# Substitutions in a minibinder against a Bacilli ASCH domain-containing protein

## The target surface

The binder covered several strands and adjoining loops of an ASCH domain-containing protein from Bacilli, a surface where aromatic side chains lay beside basic ones. Every structure and binding outcome described here was computed rather than measured.

Target sequence: MMSNQFLSELIEIPENYRKVSKTNEKRNNQTVEIRRYQVAGEYTYNGPRIIEVVGSGKLISLKNLTTVPVGRLLTAEKAQILAVQLFAKAHPAYAKGLSFIRIEQQERSFWDVEGKLQTFPVQWVKFAHQNGSYNWVTLGATGVLIELEIDSRWDYFRGRRKTEMWDNDDWVLAREGKGPQLASPNALA

Starting 63-residue minibinder: EKEIIDNIKVEIIDHPKDGKVTLQGYDKDGKPLIPPVFERSLPEFKKLTPEEKKEIVYKAMKI

Structure prediction before any mutation:
């Protein structure tokens, strides 16, 4: 079963990156494999990184925080078109159940190798799926893919995300008892 | 988008196998605005005014 042979078709993977961590965890009551990529050595939380979450041989979520994308953000129209194309490429059958909800300009950040906080603008392109979930693609300047996530569930009674956040290092640290719980609307770790 | 909020069509969907009732909102072109969630009992949904149903849809659109 081919799980993510097309990762390099979605993002640019730096040549000096390698898979430095692979663990199995639960997400929405399903076993997933969490793969973390960095330059060789011990994994550095919140540093430059690629994280992919794979379930049943398919990409569930992706975080691509390696460099600050250069250039301008796409127009909202072009960002929406590209997001649809990326879902169709990653999940052709699943993508048929998606409907665009909205796009927001947000920021993402990571600590670079020199210990400096890098912060950059992104476009968060959000979709509803007929299976009851929220889904999104996050694009940096010129349409660089920063995040892709499917099947994120919301807890409507608690007003916060229900689905585990394995691609969020602060969430993982909280889960391991090494950092504070994230505030609402993030999921409890 | 604010213009689609003024033209929301609301549907209540009963899932008796799961004991769930979901609320769906559509824009003027029939496009879904939210995932089909909002697990409440059918009588609780039927007591809501049209404006209360729209507010639920608006809140879900912001998630």
């Amino acid at each position: 079963m081919m799980s993510n042979q097309f990762l390099s078709e979605l993002i640019e993977i730096p040549e000096n990156y390698r898979k430095v961590s692979k663990t199995n965890e639960k997400r929405n009551n399903q076993t997933v494999e969490i793969r973390r990529y960095q330059v060789a050595g011990e994994y550095t939380y919140n540093g430059p990184r690629i994280i992919e979450v794979v379930g049943s041989g398919k990409l569930i979520s992706l975080k691509n925080l390696t460099t600050v994308p250069v250039g301008r953000l796409l127009t909202a129209e072009k960002a929406q078109i590209l997001a649809v194309q990326l879902f169709a490429k990653a999940h052709p059958a699943y993508a048929k159940g998606l409907s665009f909800i909205r796009i927001e300009q947000q920021e993402r950040s990571f600590w670079d190798v020199e210990g400096k906080l890098q912060t950059f603008p992104v476009q968060w392109v959000k979709f509803a799926h007929q299976n009851g979930s929220y889904n999104w693609v996050t694009l940096g300047a010129t349409g660089v893919l920063i995040e892709l996530e499917i099947d994120s569930r919301w807890d409507y009674f608690r007003g916060r995300r229900k689905t585990e956040m394995w691609d969020n290092d602060d969430w993982v640290l909280a889960r391991e008892g090494k950092g504070p719980q994230l505030a609402s609307p993030n999921a409890l770790a | 988008e604010k213009e689609i909020i003024d033209n929301i069509k609301v549907e209540i969907i009963d899932h008796p196998k799961d004991g769930k009732v979901t609320l769906q909102g559509y824009d003027k072109d029939g496009k879904p605005l939210i995932p089909p969630v909002f697990e409440r009992s059918l009588p609780e949904f039927k007591k809501l005014t049209p404006e209360e149903k729209k507010e639920i849809v608006y809140k879900a659109m912001k998630i």

The target's strands presented R102, K126, Y134 and W154, and a loop supplied Y156. At each step, a script made substitutions in the baseline, the best design up to that point.

## The binder's C-terminus and central segment

Step 1 combined I34V and I63L. Binder I34, in the central loop, grazed target A128. The terminal I63 packed against target Y134, W154 and Y156, and its backbone hydrogen-bonded to R102 and K126. When introduced into this binder, the pair was predicted to impair binding severely. No reliable pose emerged. Leucine's different branching may have fitted the aromatic residues poorly, although neither substitution was tested alone.

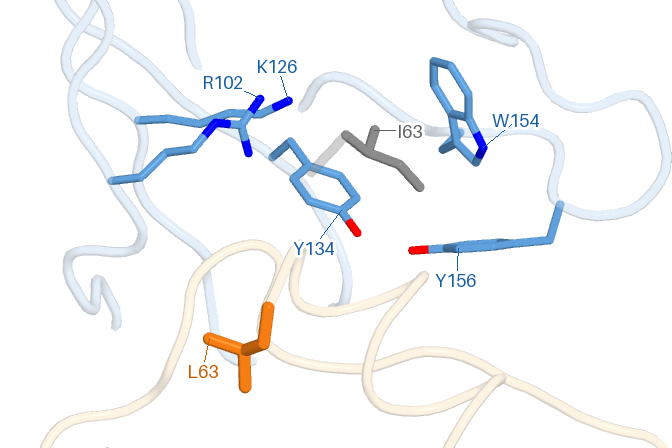
I63L beside target R102, K126, Y134, W154 and Y156, with the old side chain gray, the new one orange and target residues blue. These views use one predicted model apiece and draw its polar contacts as dashes; only those that persist from model to model count as bonds in the text.

Step 2 made F38L in the binder's third strand, where F38 had no persistent contact with the target. Judging by the prediction, F38L probably left the binder binding far less tightly. The complex could not be modelled with confidence. The contacts did not explain this, but the ring may have supported the binder's own fold.

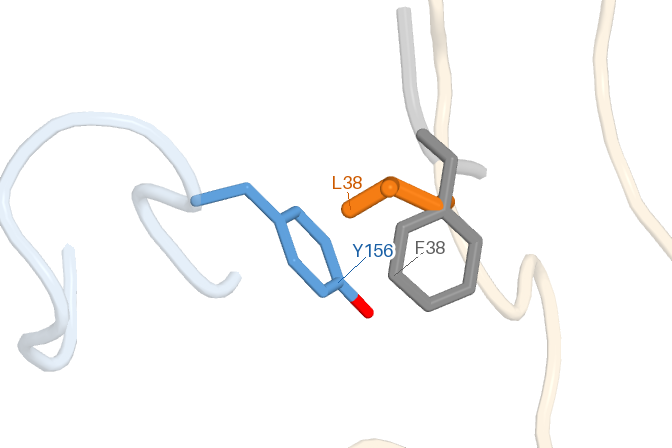
F38L overlaid on the earlier pose, near target Y156.

Step 3 paired P35V with I63N. Binder P35, in the central loop, rested on target A128, G132, S133 and Y134, while I63 lay against the aromatic cluster. The affinity prediction for the pair was a steep decline from the baseline, with no dependable pose. Either the loss of proline's rigidity or a polar amide among aromatic rings could have been responsible.

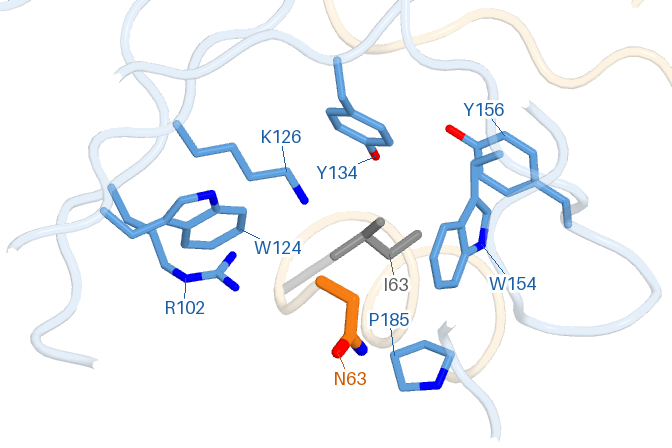
I63N among target R102, W124, K126, Y134, W154 and Y156.

Step 4 introduced T22I and M61L. Binder T22, in the second strand, made no lasting target contact, and M61, in the C-terminal helix, hydrogen-bonded through its backbone to target R102. What the pair produced was much weaker predicted binding. Placement on the target became uncertain. Leucine can form the same backbone bond, so the contacts offered no clear cause.

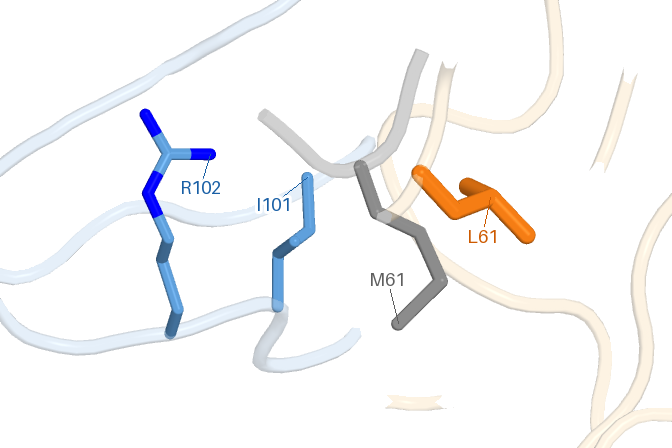
M61L overlaid on the earlier pose, near target I101 and R102.

## Contacts along the target's strands and loops

Step 5 combined K31N and A60V. Binder K31, in the central loop, hydrogen-bonded to the backbone of target F100, and the backbone of helical A60 bonded to target Y134. One would expect this variant to bind far more weakly than the baseline. It had no well-defined pose. Asparagine may have been too short to reach F100, or branched valine may have suited the helix poorly.

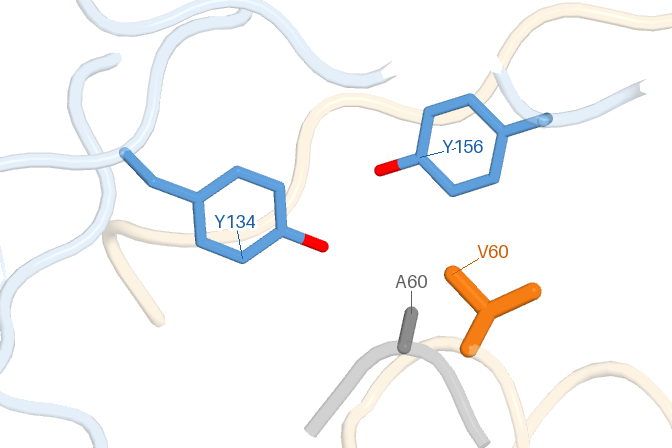
A60V overlaid on the earlier pose, beside target Y134 and Y156.

Step 6 made K31R and L33Q in the central loop, where K31 bonded to target F100 and L33 brushed target I101. When introduced together, they greatly impaired predicted binding, and no trustworthy complex was obtained. Arginine kept the charge but altered the hydrogen-bonding geometry, while glutamine removed hydrophobic surface. Either change might have mattered.

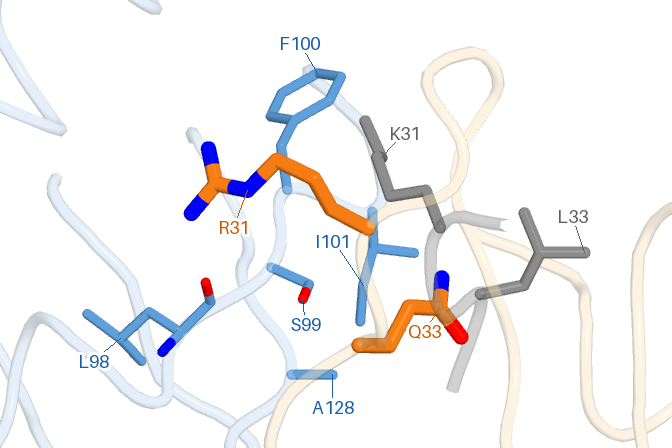
K31R and L33Q overlaid on the earlier pose, near target S99, F100, I101 and A128.

Step 7 tested M61D, at the helical position whose backbone bonded to target R102. According to the model, it probably left the binder binding much less tightly. No pose could be assigned, despite the apparent opportunity for a salt bridge. Aspartate is a poor helix former and may have disturbed the backbone that R102 engaged.

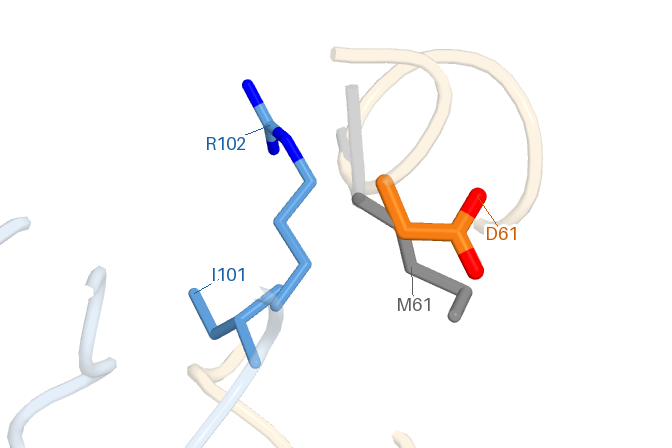
M61D overlaid on the earlier pose, near target I101 and R102.

Step 8 placed P36Y in the third strand, where proline lay against target Q130 and G132. Predicted affinity fell sharply from the baseline, and the binding mode was unresolved. The large, rigid tyrosine ring may have been hard to accommodate against this part of the target.

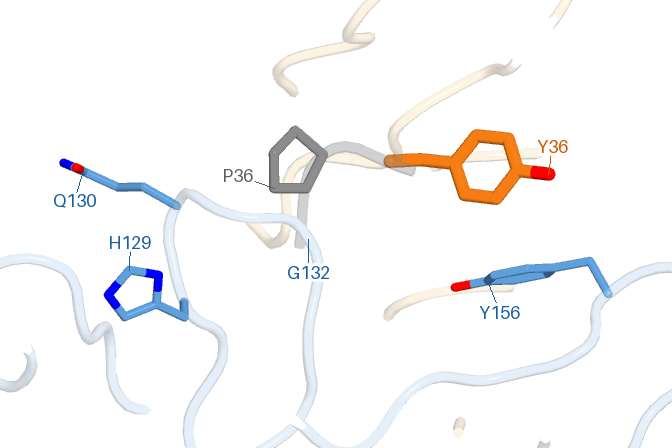
P36Y with target H129, Q130, G132 and Y156.

Step 9 made A60M, replacing the alanine whose backbone bonded to target Y134. What A60M produced in the model was far weaker binding, without a reliable pose. Because methionine is generally comfortable in helices, crowding near target Y134 and Y156 seemed the likelier explanation.

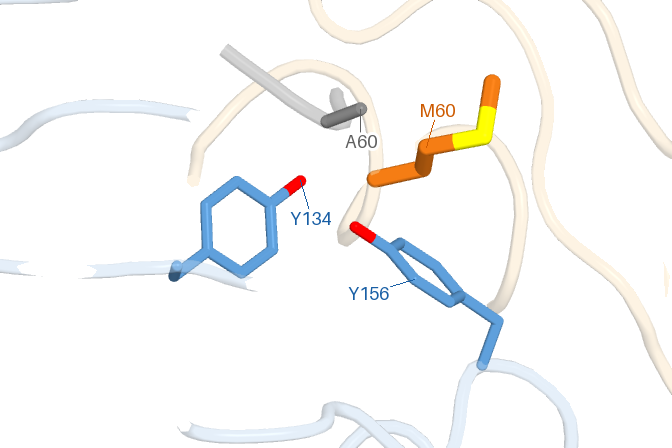
A60M beside target Y134 and Y156.

## The third strand and its flanking loops

Step 10 combined P35S and V37F. Binder P35 sat on the target patch around G132, and V37, in the third strand, touched target Y156. One would expect the variant to bind much more weakly than the baseline. Its new contacts could not be established. Serine may have loosened the loop, or phenylalanine may have been too bulky.

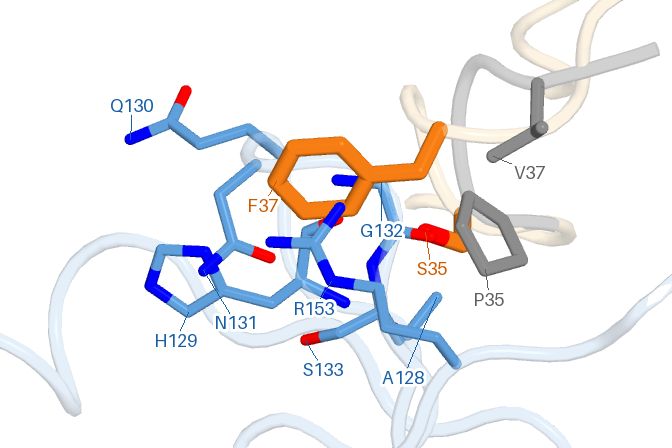
P35S and V37F overlaid on the earlier pose, near target A128 through S133 and R153.

Step 11 made V37E and F38M in the third strand. Of the original residues, only V37 steadily touched the target, at Y156. When introduced into this binder, the pair strongly impaired computed binding and left the pose uncertain. A charge in place of hydrophobic packing was one possible cause, and removal of the F38 ring, as in step 2, was another.

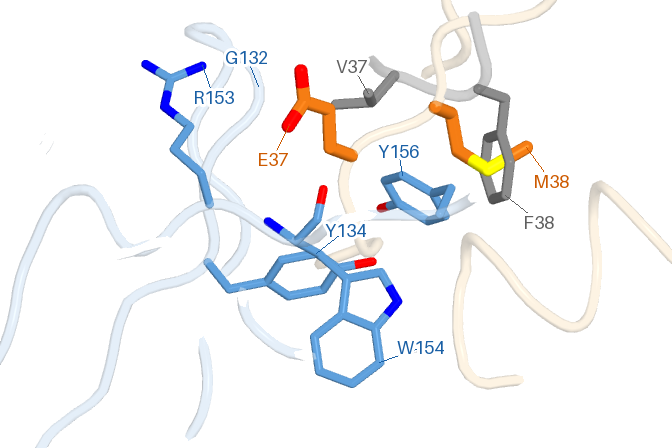
V37E and F38M overlaid on the earlier pose, near target Y134, R153, W154 and Y156.

Step 12 introduced S41D and L42D in the loop after the third strand, where neither original residue consistently touched the target. By the prediction, the pair probably left the binder binding more tightly, and both substitutions entered the baseline. D41 made no steady contact and D42 only grazed target F157, but the binder shifted on the surface. Binder I34 gained packing against target I101, P36 against Y156, and V37 against N131. Binder P32 lost its contact with target S99, and P35 those with A128 and G132. The gain may have come from this repositioning more than from direct aspartate contacts, and it could not be assigned to either substitution alone.

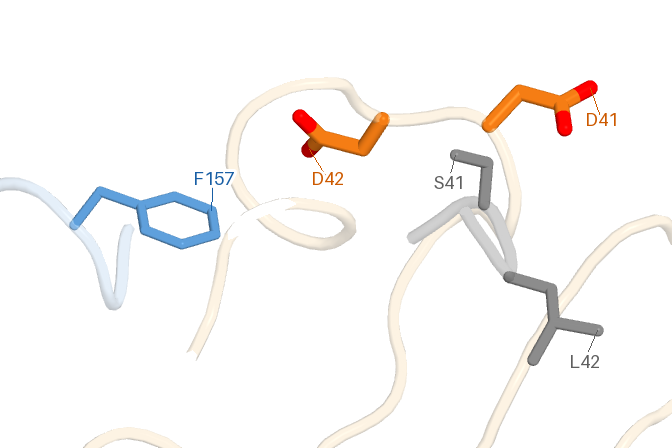
S41D and L42D with target F157, the old binder overlaid on the new pose.

## Positions facing target R102 and Y156

Step 13 made M61A in the C-terminal helix, where the methionine backbone still bonded to target R102. The affinity prediction was an improvement over the baseline, and M61A was carried forward. Alanine kept the same hydrogen bond. The long side chain was apparently dispensable, and a small, helix-favoring residue may have presented the backbone better than aspartate had in step 7.

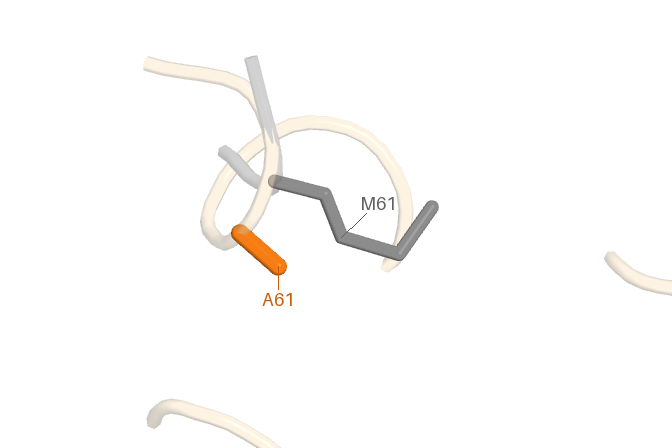
M61A, with no target residue close enough to be drawn.

Step 14 combined K62Y and I63H. Binder K62 now only brushed target R102, whereas I63 retained its aromatic packing and its backbone bonds to target R102 and K126. What the pair produced was far weaker modelled binding, with no credible pose. Histidine may have been too polar and flat to replace isoleucine, although the added tyrosine could also have contributed.

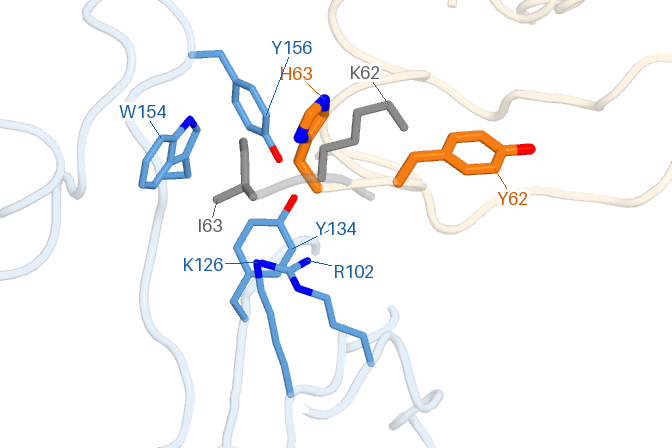
K62Y and I63H with target R102, K126, Y134, W154 and Y156.

Step 15 tested A60N. In this baseline, binder A60 packed against target Y156 as well as bonding to Y134. One would expect the A60N variant to bind far more weakly than the baseline. The binder could not be placed confidently, perhaps because a larger, polar side chain did not fit so close to the tyrosines.

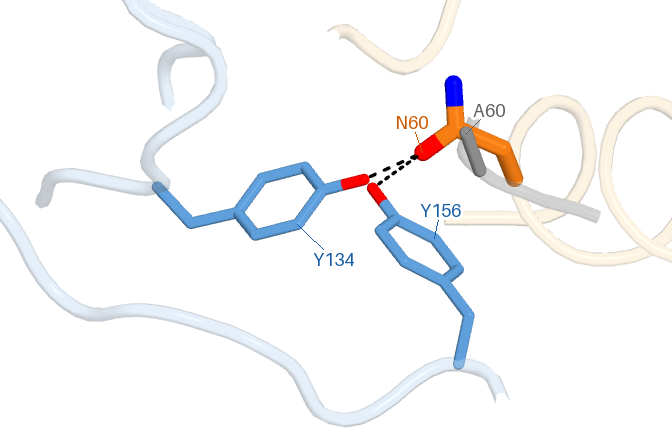
A60N beside target Y134 and Y156.

Step 16 made A60W, replacing the same alanine next to target Y134 and Y156. When introduced into this binder, it severely impaired predicted binding. No settled pose showed the indole stacking on either tyrosine. Together with the methionine and asparagine results, this suggested that size limited the position, whatever the side chain's chemistry.

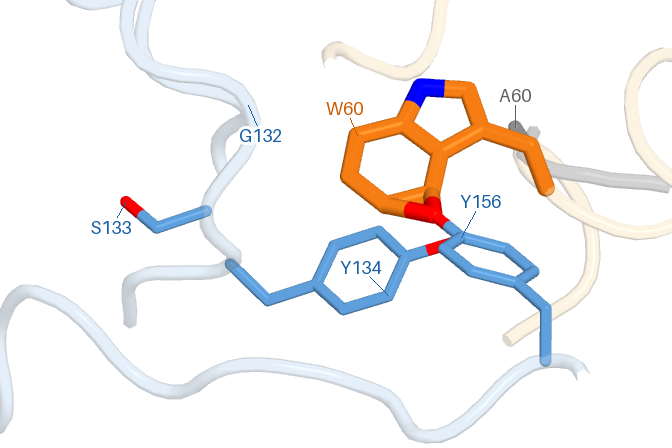
A60W with target G132, S133, Y134 and Y156.

Step 17 placed P36L in the third strand, where proline now rested on target Y156. In the model, P36L probably left the binder binding more tightly, and it was retained. Leucine kept the Y156 contact, while binder I34 gained packing against target Y134, and P35 against Q130. A flexible aliphatic residue may have let the neighboring loop settle more closely. Tyrosine had been tested here before the pose shifted, so the two results were not strictly comparable.

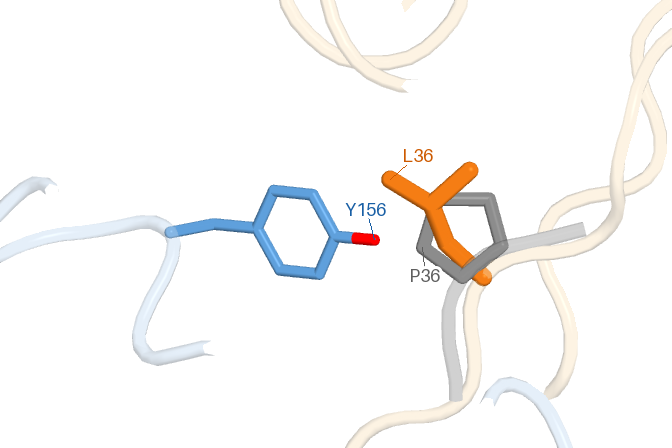
P36L beside target Y156.

## The interface as a whole

The best design carried P36L, S41D, L42D and M61A. It had a confidently modelled interface and was predicted to bind far better than the starting design.

Final sequence: EKEIIDNIKVEIIDHPKDGKVTLQGYDKDGKPLIPLVFERDDPEFKKLTPEEKKEIVYKAAKI

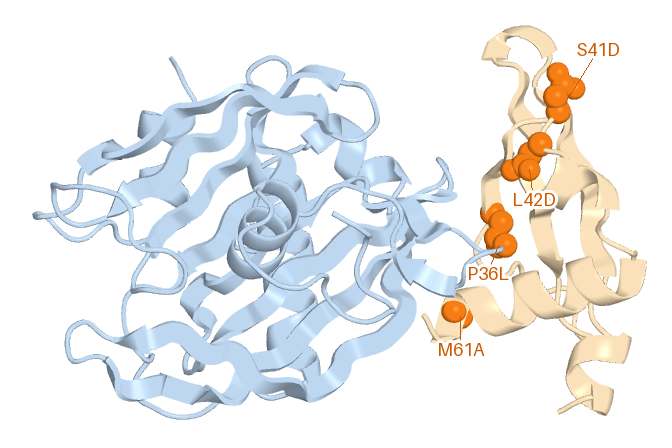
The final complex, with the target pale blue, the binder pale orange and side chains that differ from the start shown as orange spheres.

The predictions favored a binder whose C-terminal backbone, at positions 60 to 63, hydrogen-bonded to target R102, K126 and Y134. Position 60 called for alanine, since every larger residue tested alone fared far worse. Alanine was also preferred at 61, where aspartate was disfavored. Isoleucine at 63 fitted against target Y134, W154 and Y156. Every variant that replaced it declined sharply, although each carried a second substitution.

The rest of the modelled interface relied mainly on nonpolar binder side chains. I34 covered target I101, A128 and Y134, P35 met Q130, L36 met Y156, and V37 lay on N131 and G132. Binder F38, which initially had no steady contact, packed against target Y156 and F157, and binder E44 and L48 also touched F157. The predictions favored keeping this hydrophobic stretch, including the F38 ring, with the aspartate pair in the following loop. They argued against tyrosine at 36, at least in the starting pose, against added bulk at 60, and against assuming that a residue without target contacts could be changed freely.